Tuning a minibinder against a DUF3168 protein

The target is a DUF3168 domain-containing protein from Alphaproteobacteria.

Target sequence: MSDPALAVQKAVYEQLTASASLVALISGRVYDSVPEQKSFPYVVIGEDQVNDDGDGCSDGSEIFVDVHVWSRRPGKVEAKSIGGAVRAALGGPIPMEGFATIVGQFYRSHYLTDPGDGLTAHGVLTFRYLVEPL

Starting minibinder: SKRKYRKKMEGEIKKKIRELYKEILKLFAKLAGDPEAQFYYFIARRAMRNAKDASEEELIKLRKELIIIKAALLELLAEKKRAAA

Co-folded model of the target and the binder:
Amino acid sequence: MSDPALAVQKAVYEQLTASASLVALISGRVYDSVPEQKSFPYVVIGEDQVNDDGDGCSDGSEIFVDVHVWSRRPGKVEAKSIGGAVRAALGGPIPMEGFATIVGQFYRSHYLTDPGDGLTAHGVLTFRYLVEPL
Amino acid sequence: SKRKYRKKMEGEIKKKIRELYKEILKLFAKLAGDPEAQFYYFIARRAMRNAKDASEEELIKLRKELIIIKAALLELLAEKKRAAA
């Protein structure tokens, strides 16, 4: 049985890069590993958590995935705009190779200014998926 | 023996039920987000739970229910394709 964590990562990347409004806001900068040389703004597919959700007759999993928004416009307006586009792209069931997505939903978000320089805004959006292998 | 034959028949029906459920799940995946498809998914999942300790008579009924669910999902998929054209 394949690990749903890989399937989720690929599905999230495909949904984010397929969103024209998001791509326009970040010039297509969607990463799973931030390059050494990077330009703001950008989005990073962060950590995921896979929990068992089986009921004895199915192999269901519950997945939480974090998506990070990084912005250097003063304040949090740009980061929140990007976050809105992320939420629109990921806030429902998404196609996932090898799995049926039973539930897909926005779980939570928070935004903060980087304490180091005070100029970088950071958003973390968390999405919840219930999946069952095909 | 009669008892051995019955256990073999129950095993065969359970295998067909699992195969039907996997077919249903594949159809459901193509209809992600459709509320009617989601309704049928949960009925099929309930049928799978009920099949676990079901008698042969109950298994026959559950298999028939899954066949009906599969047909309903196939019709939903066909309707979606016609609406998109």

All structures and binding changes described here are computed predictions, and none has been measured.

Q: What does F28L+R45K do to the starting binder?

A: The modelled interaction is about as strong as before, so the starting design remains the incumbent. In binder helix 1, Phe28 rests against the target's Ala100 and Ile102, while the smaller leucine reaches only Ile102. In helix 2, Arg45 forms a salt bridge with target Asp55 and a hydrogen bond to Ser58, whereas lysine pairs with Asp53 and Glu132. Binder Tyr41, Phe42 and Arg49 pick up some packing, and the gains and losses appear to cancel.

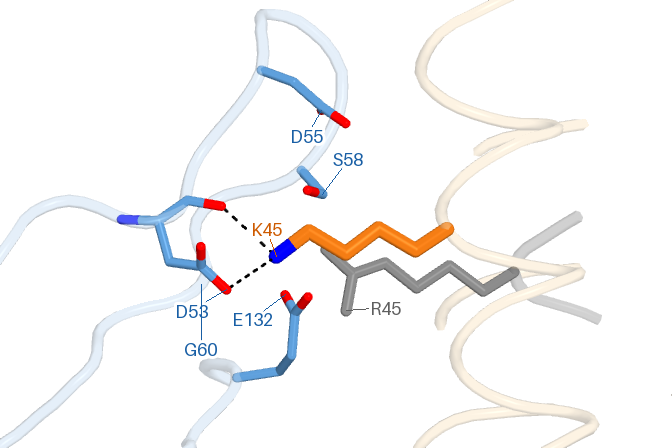
R45K beside target Asp53, Asp55, Ser58 and Glu132, with the old side chain gray, the new one orange and target residues blue. Only one of the repeated predictions is pictured each time, with dashes for its possible hydrogen bonds; the text follows the consensus of the predictions, so the two can differ.

Q: How does F28R+A29N+R45S fare?

A: The modelled interaction gets weaker, and the binder has no reliable placement. Binder Phe28 and Ala29 cover a nonpolar patch formed by the target's Ala100, Ile102 and Leu134, which probably suits arginine and asparagine poorly. Serine at 45 also gives up the charge that pairs with target Asp55.

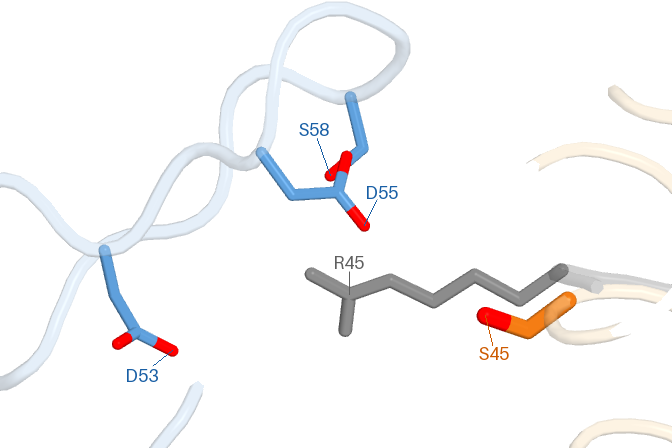
R45S laid onto the incumbent's pose, near target Asp53, Asp55 and Ser58.

Q: What about K2P+R45K+E79A?

A: This strengthens the modelled interaction, and the variant becomes the incumbent. Binder Lys45 keeps arginine's salt bridge to target Asp55 and its hydrogen bond to Ser58. Positions 2 and 79, in helices 1 and 3, have no lasting contact with the target before or after. The contacts therefore do not explain the gain, though they suggest that lysine can do arginine's job beside this acidic loop.

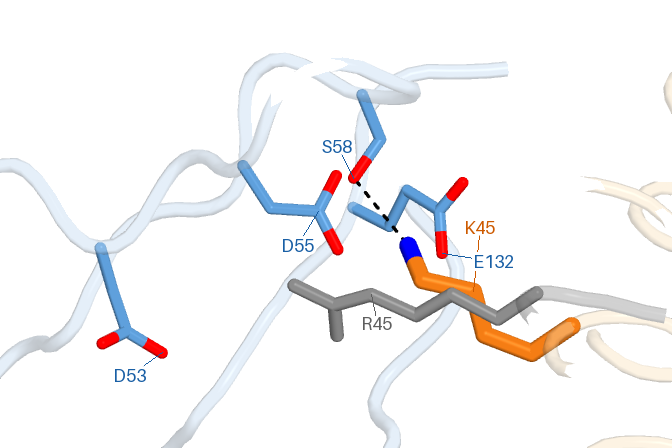
R45K with target Asp53, Asp55, Ser58 and Glu132.

Q: What happens with L25E+A32V?

A: The modelled interaction becomes much weaker, with no dependable pose. Leu25, in binder helix 1, lies against the target's Ala100, Glu132 and Leu134. Glutamate would put a negative charge beside both nonpolar groups and another acid, a likely mismatch. Ala32, in the following binder loop, only grazes target Pro93 and Ile94, and valine's share of the loss is unclear.

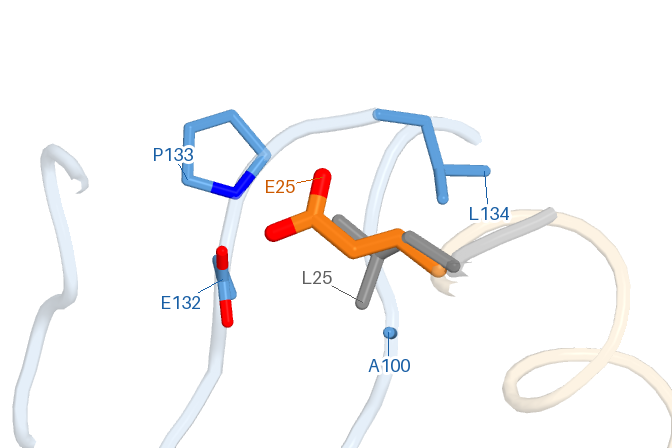
L25E placed on the incumbent's pose, among target Ala100, Glu132, Pro133 and Leu134.

Q: And L25K+F28S?

A: Again the modelled interaction is far weaker, and the binder's position is uncertain. Lysine at 25 might pair with target Glu132, but it replaces a leucine that also covers Ala100 and Leu134. Serine at 28 removes the ring lying on Ala100 and Ile102. Together they probably strip too much nonpolar surface from helix 1.

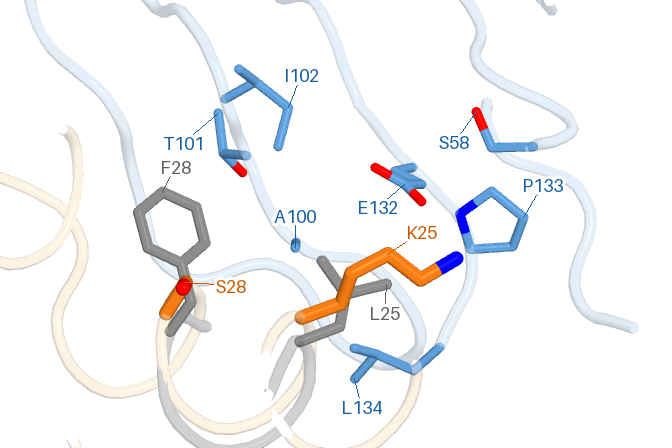
L25K+F28S overlaid on the incumbent's pose, with target Ala100, Ile102, Glu132 and Leu134.

Q: Where does A29V+K45L lead?

A: To a much weaker modelled interaction, without a trustworthy pose. Binder Ala29 sits against target Ala100 and Leu134, where a branched valine may not fit. Leucine at 45 can make neither lysine's salt bridge to target Asp55 nor its hydrogen bond to Ser58. Either substitution could be responsible.

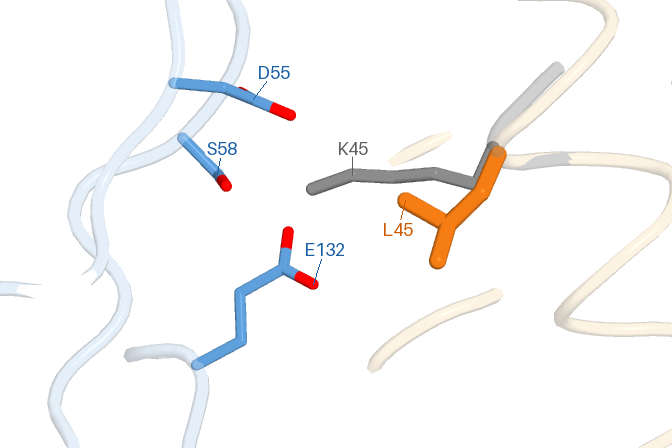
K45L set on the incumbent's pose, near target Asp55, Ser58 and Glu132.

Q: What is the effect of L25F+K26R+A29R?

A: The modelled interaction weakens sharply, and no convincing complex emerges. Binder Leu25 and Ala29 share the surface around target Ala100 and Leu134, while Lys26 merely brushes Leu134. Phenylalanine keeps position 25 nonpolar but changes its shape, and arginine at 29 adds both bulk and charge. Crowding is a plausible explanation.

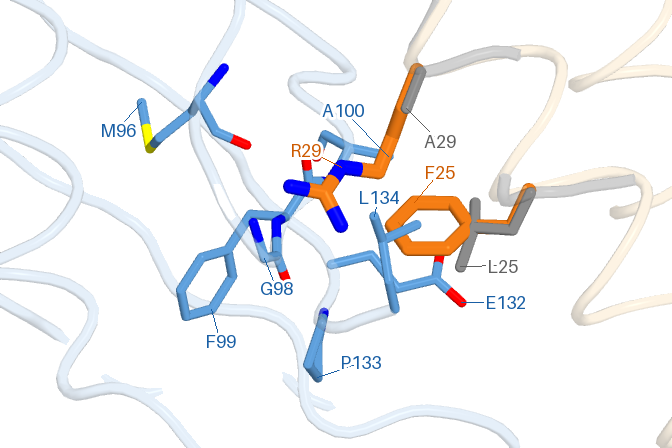
L25F+A29R laid onto the incumbent's pose, with target Phe99, Ala100, Glu132 and Leu134.

Q: How does the binder respond to K22E+K26M+Y41H?

A: Its modelled interaction gets much weaker, and its placement becomes unreliable. Binder Lys22 donates a hydrogen bond to the backbone of target Pro133, which a charged glutamate cannot do. Tyr41, in helix 2, lies on target Ile102 and hydrogen-bonds to Glu132, and the shorter histidine may struggle to do both. Lys26 has little contact to lose.

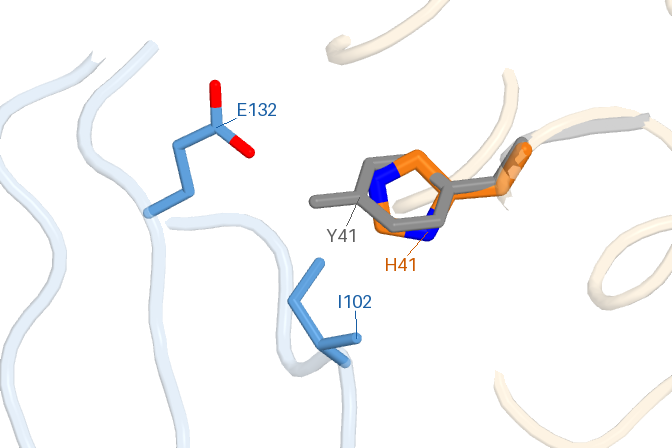
Y41H superimposed on the incumbent's pose, beside target Ile102 and Glu132.

Q: What comes of Y21F+K52L?

A: The modelled interaction gets much stronger, and this becomes the incumbent, still carrying K2P+R45K+E79A. In binder helix 1, Phe21 loses tyrosine's hydrogen bond to target Glu132 but keeps the ring against it, so that bond appears dispensable. In helix 2, Lys52 has no persistent contact, whereas leucine settles onto the target's Gly56 and Cys57.

Elsewhere, binder Tyr41 gains packing on Glu132 and Phe42 on Ile102 and Leu130, while Phe28 leaves Ala100. A more snugly seated helix 2 could explain the gain, although neither substitution is tested alone.

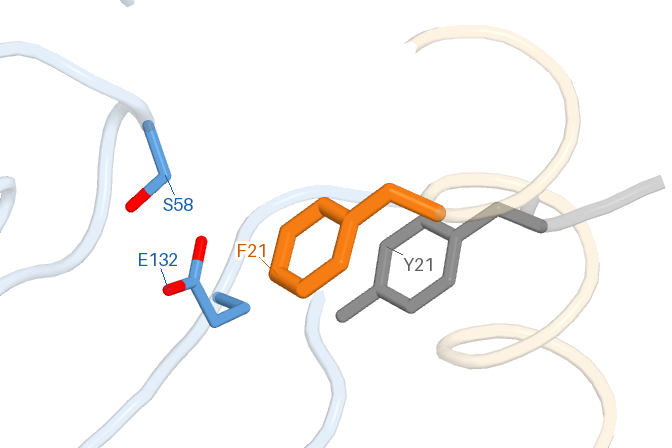
Y21F with target Ser58 and Glu132.

Q: What does K7R+L74Q change?

A: It makes the modelled interaction far weaker. Neither binder position, in helices 1 and 3, holds a contact with the target before or after. Yet binder Phe42 loses its packing on target Ile102 and Leu130, and Lys45 loses a hydrogen bond to the Asp53 backbone that it makes in the current incumbent. The effect looks indirect: perhaps glutamine at 74 disturbs how the helices support each other.

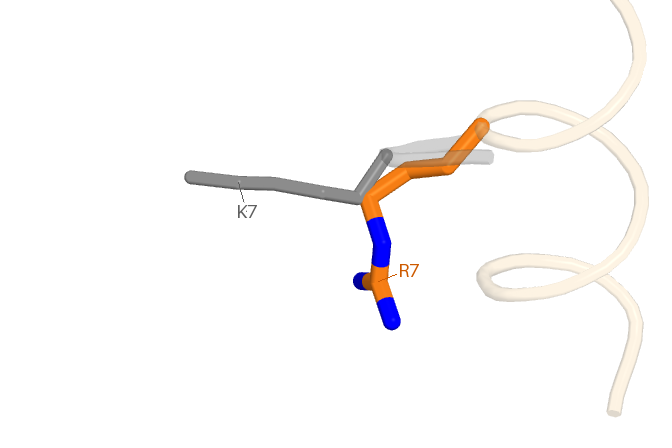
K7R, with no target residue close enough to be drawn.

Q: How about Q38V+Y41K+F42L?

A: A much weaker modelled interaction results, with no credible pose. All three substitutions alter the part of helix 2 facing the target's strands. Binder Gln38 hydrogen-bonds to the Ile102 backbone, which valine's side chain cannot do. Tyr41 spans target Ile102 and Glu132, and Phe42 covers Ile102, Val103 and Leu130. Lysine and leucine probably cannot replace these broad rings.

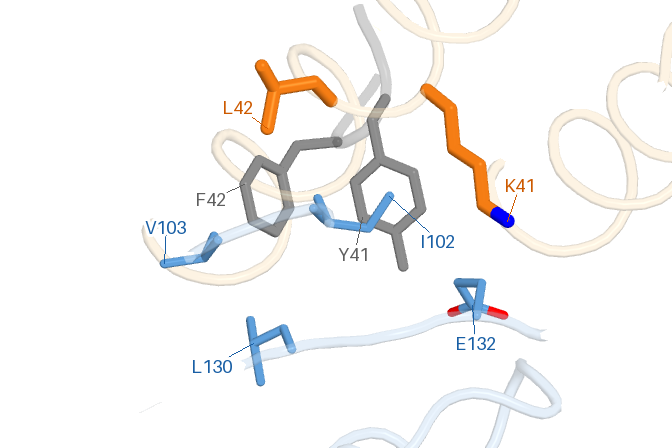
Y41K+F42L with target Ile102, Val103, Leu130 and Glu132.

Q: What happens under F28L+A29Q+K45M?

A: The modelled interaction is greatly weakened, leaving the pose in doubt. In the incumbent, binder Lys45 hydrogen-bonds to target Ser58 and the Asp53 backbone, lies against Cys57 and forms a salt bridge with Glu132. Methionine has similar reach but lacks the charged amine. Glutamine at 29 may also crowd target Ala100 and Leu134. Leucine at 28 is a less likely cause, since it keeps the Ile102 contact in the first trial.

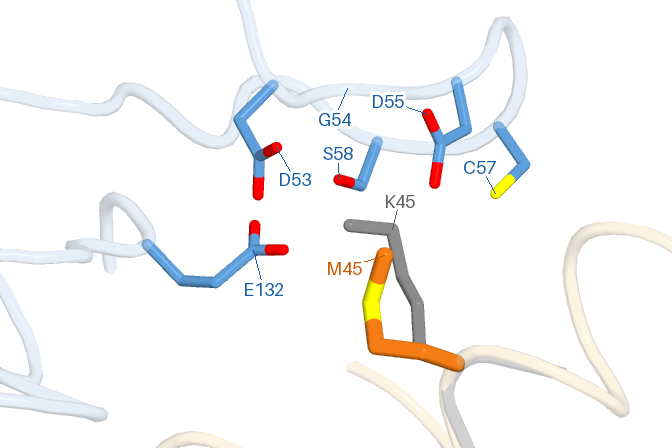
K45M laid onto the incumbent's pose, among target Asp53, Asp55, Cys57, Ser58 and Glu132.

Q: How does Q38L+Y41L+L52F perform?

A: The modelled interaction comes out far weaker, and the binder finds no assured position. Leucines at 38 and 41 cannot supply the hydrogen bonds to the target's Ile102 backbone and Glu132, which suggests that nonpolar contact alone is insufficient here. Phenylalanine at 52 might also fit target Gly56 and Cys57 less well than leucine.

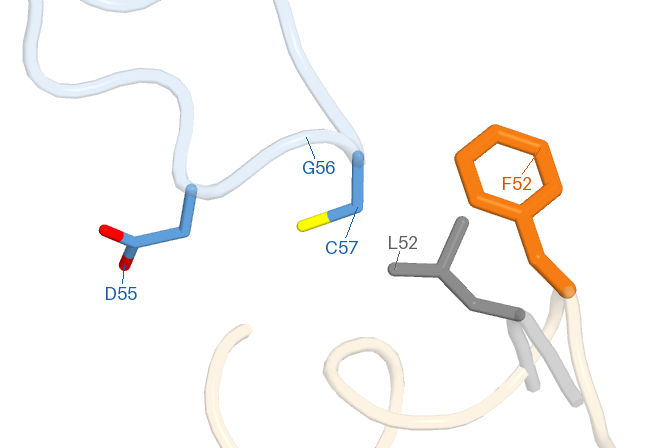
L52F placed on the incumbent's pose, near target Asp55, Gly56 and Cys57.

Q: What follows from E12K+P35K?

A: The modelled interaction gets much weaker, with no reliable pose. Neither Glu12 in binder helix 1 nor Pro35 at the start of helix 2 steadily touches the target, so contacts offer no explanation. Proline often suits the first turn of a helix, and replacing it may unsettle the binder's shape, but that is conjecture.

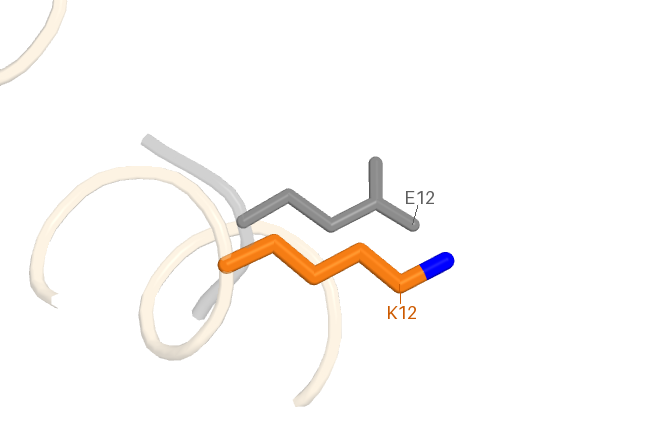
E12K, with no target residue within drawing range.

Q: What does Q38M+F42I do?

A: It weakens the modelled interaction by a wide margin. Binder Met38 lies against target Ile102 but loses glutamine's hydrogen bond to the backbone. Ile42 makes no lasting contact where phenylalanine covers Ile102, Val103 and Leu130. Binder Ala29 also parts from Leu134, Lys45 from the Asp53 backbone and Arg49 from Cys57. Losing these central anchors seems to loosen both sides of the interface.

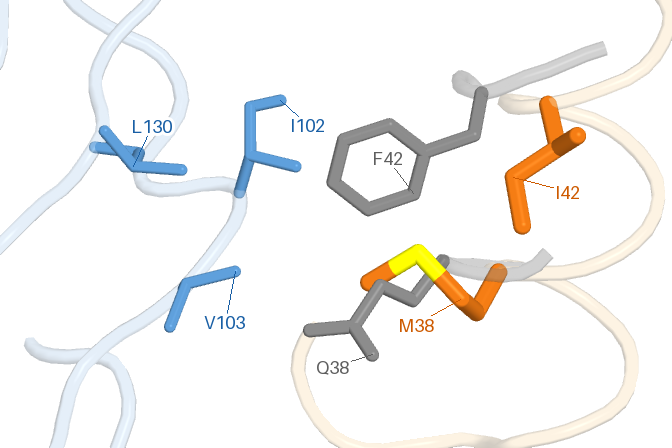
Q38M+F42I with target Ile102, Val103 and Leu130.

Q: And what of E10R+F28L+D34N?

A: The modelled interaction gets stronger, making this the incumbent. Binder Leu28 rests on target Ile102 just as phenylalanine does. Position 10 in helix 1 and position 34 in a loop have no steady target contact either way. Binder Gln38 gains packing on Val103 and Lys45 on Gly54, while Phe42 loses Ile102. Removing two acidic residues may suit the target's acidic surface, but these small contact shifts do not settle the cause.

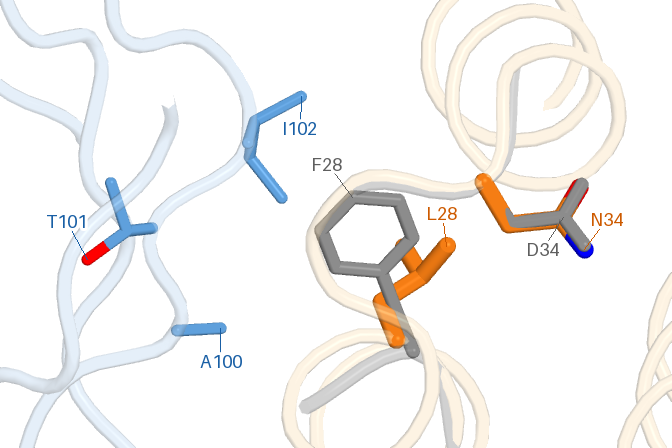
F28L+D34N with target Ala100, Thr101 and Ile102.

This design is the best overall, with a modelled interaction far stronger than at the start and a confidently predicted interface. It carries K2P+E10R+Y21F+F28L+D34N+R45K+K52L+E79A.

Final sequence: SPRKYRKKMRGEIKKKIRELFKEILKLLAKLAGNPEAQFYYFIAKRAMRNALDASEEELIKLRKELIIIKAALLELLAAKKRAAA

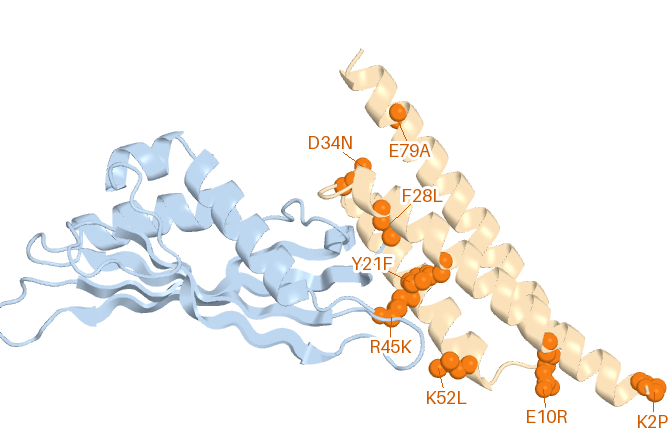
The whole final complex, with the target pale blue, the binder pale orange and side chains that differ from the start shown as orange spheres.

What does this target want from a binder? Since every trial combines substitutions, preferences at single positions are inferences. In binder helix 1, the predictions favor a nonpolar face: phenylalanine at 21 and leucine at 25 against target Glu132, leucine or phenylalanine at 28 on Ile102, and a small alanine at 29 against Ala100 and Leu134.

In helix 2, they favor glutamine at 38 to bond with the target's Ile102 backbone, tyrosine at 41 to span Ile102 and Glu132, and phenylalanine at 42 over Val103 and Leu130. Along the target's acidic loop, they favor a positive charge at binder position 45, with lysine in the best design, and leucine at 52 on Gly56 and Cys57. Binder Arg49, paired with Asp55, and Met48, against Cys57, complete that edge, though neither is varied.

The predictions argue against charge at 25, small or charged residues at 28, anything larger than alanine at 29, a neutral residue at 45, and giving up the hydrogen bonds at 38 and 41 or the ring at 42. They also call for care away from the interface, where substitutions can greatly weaken the modelled interaction.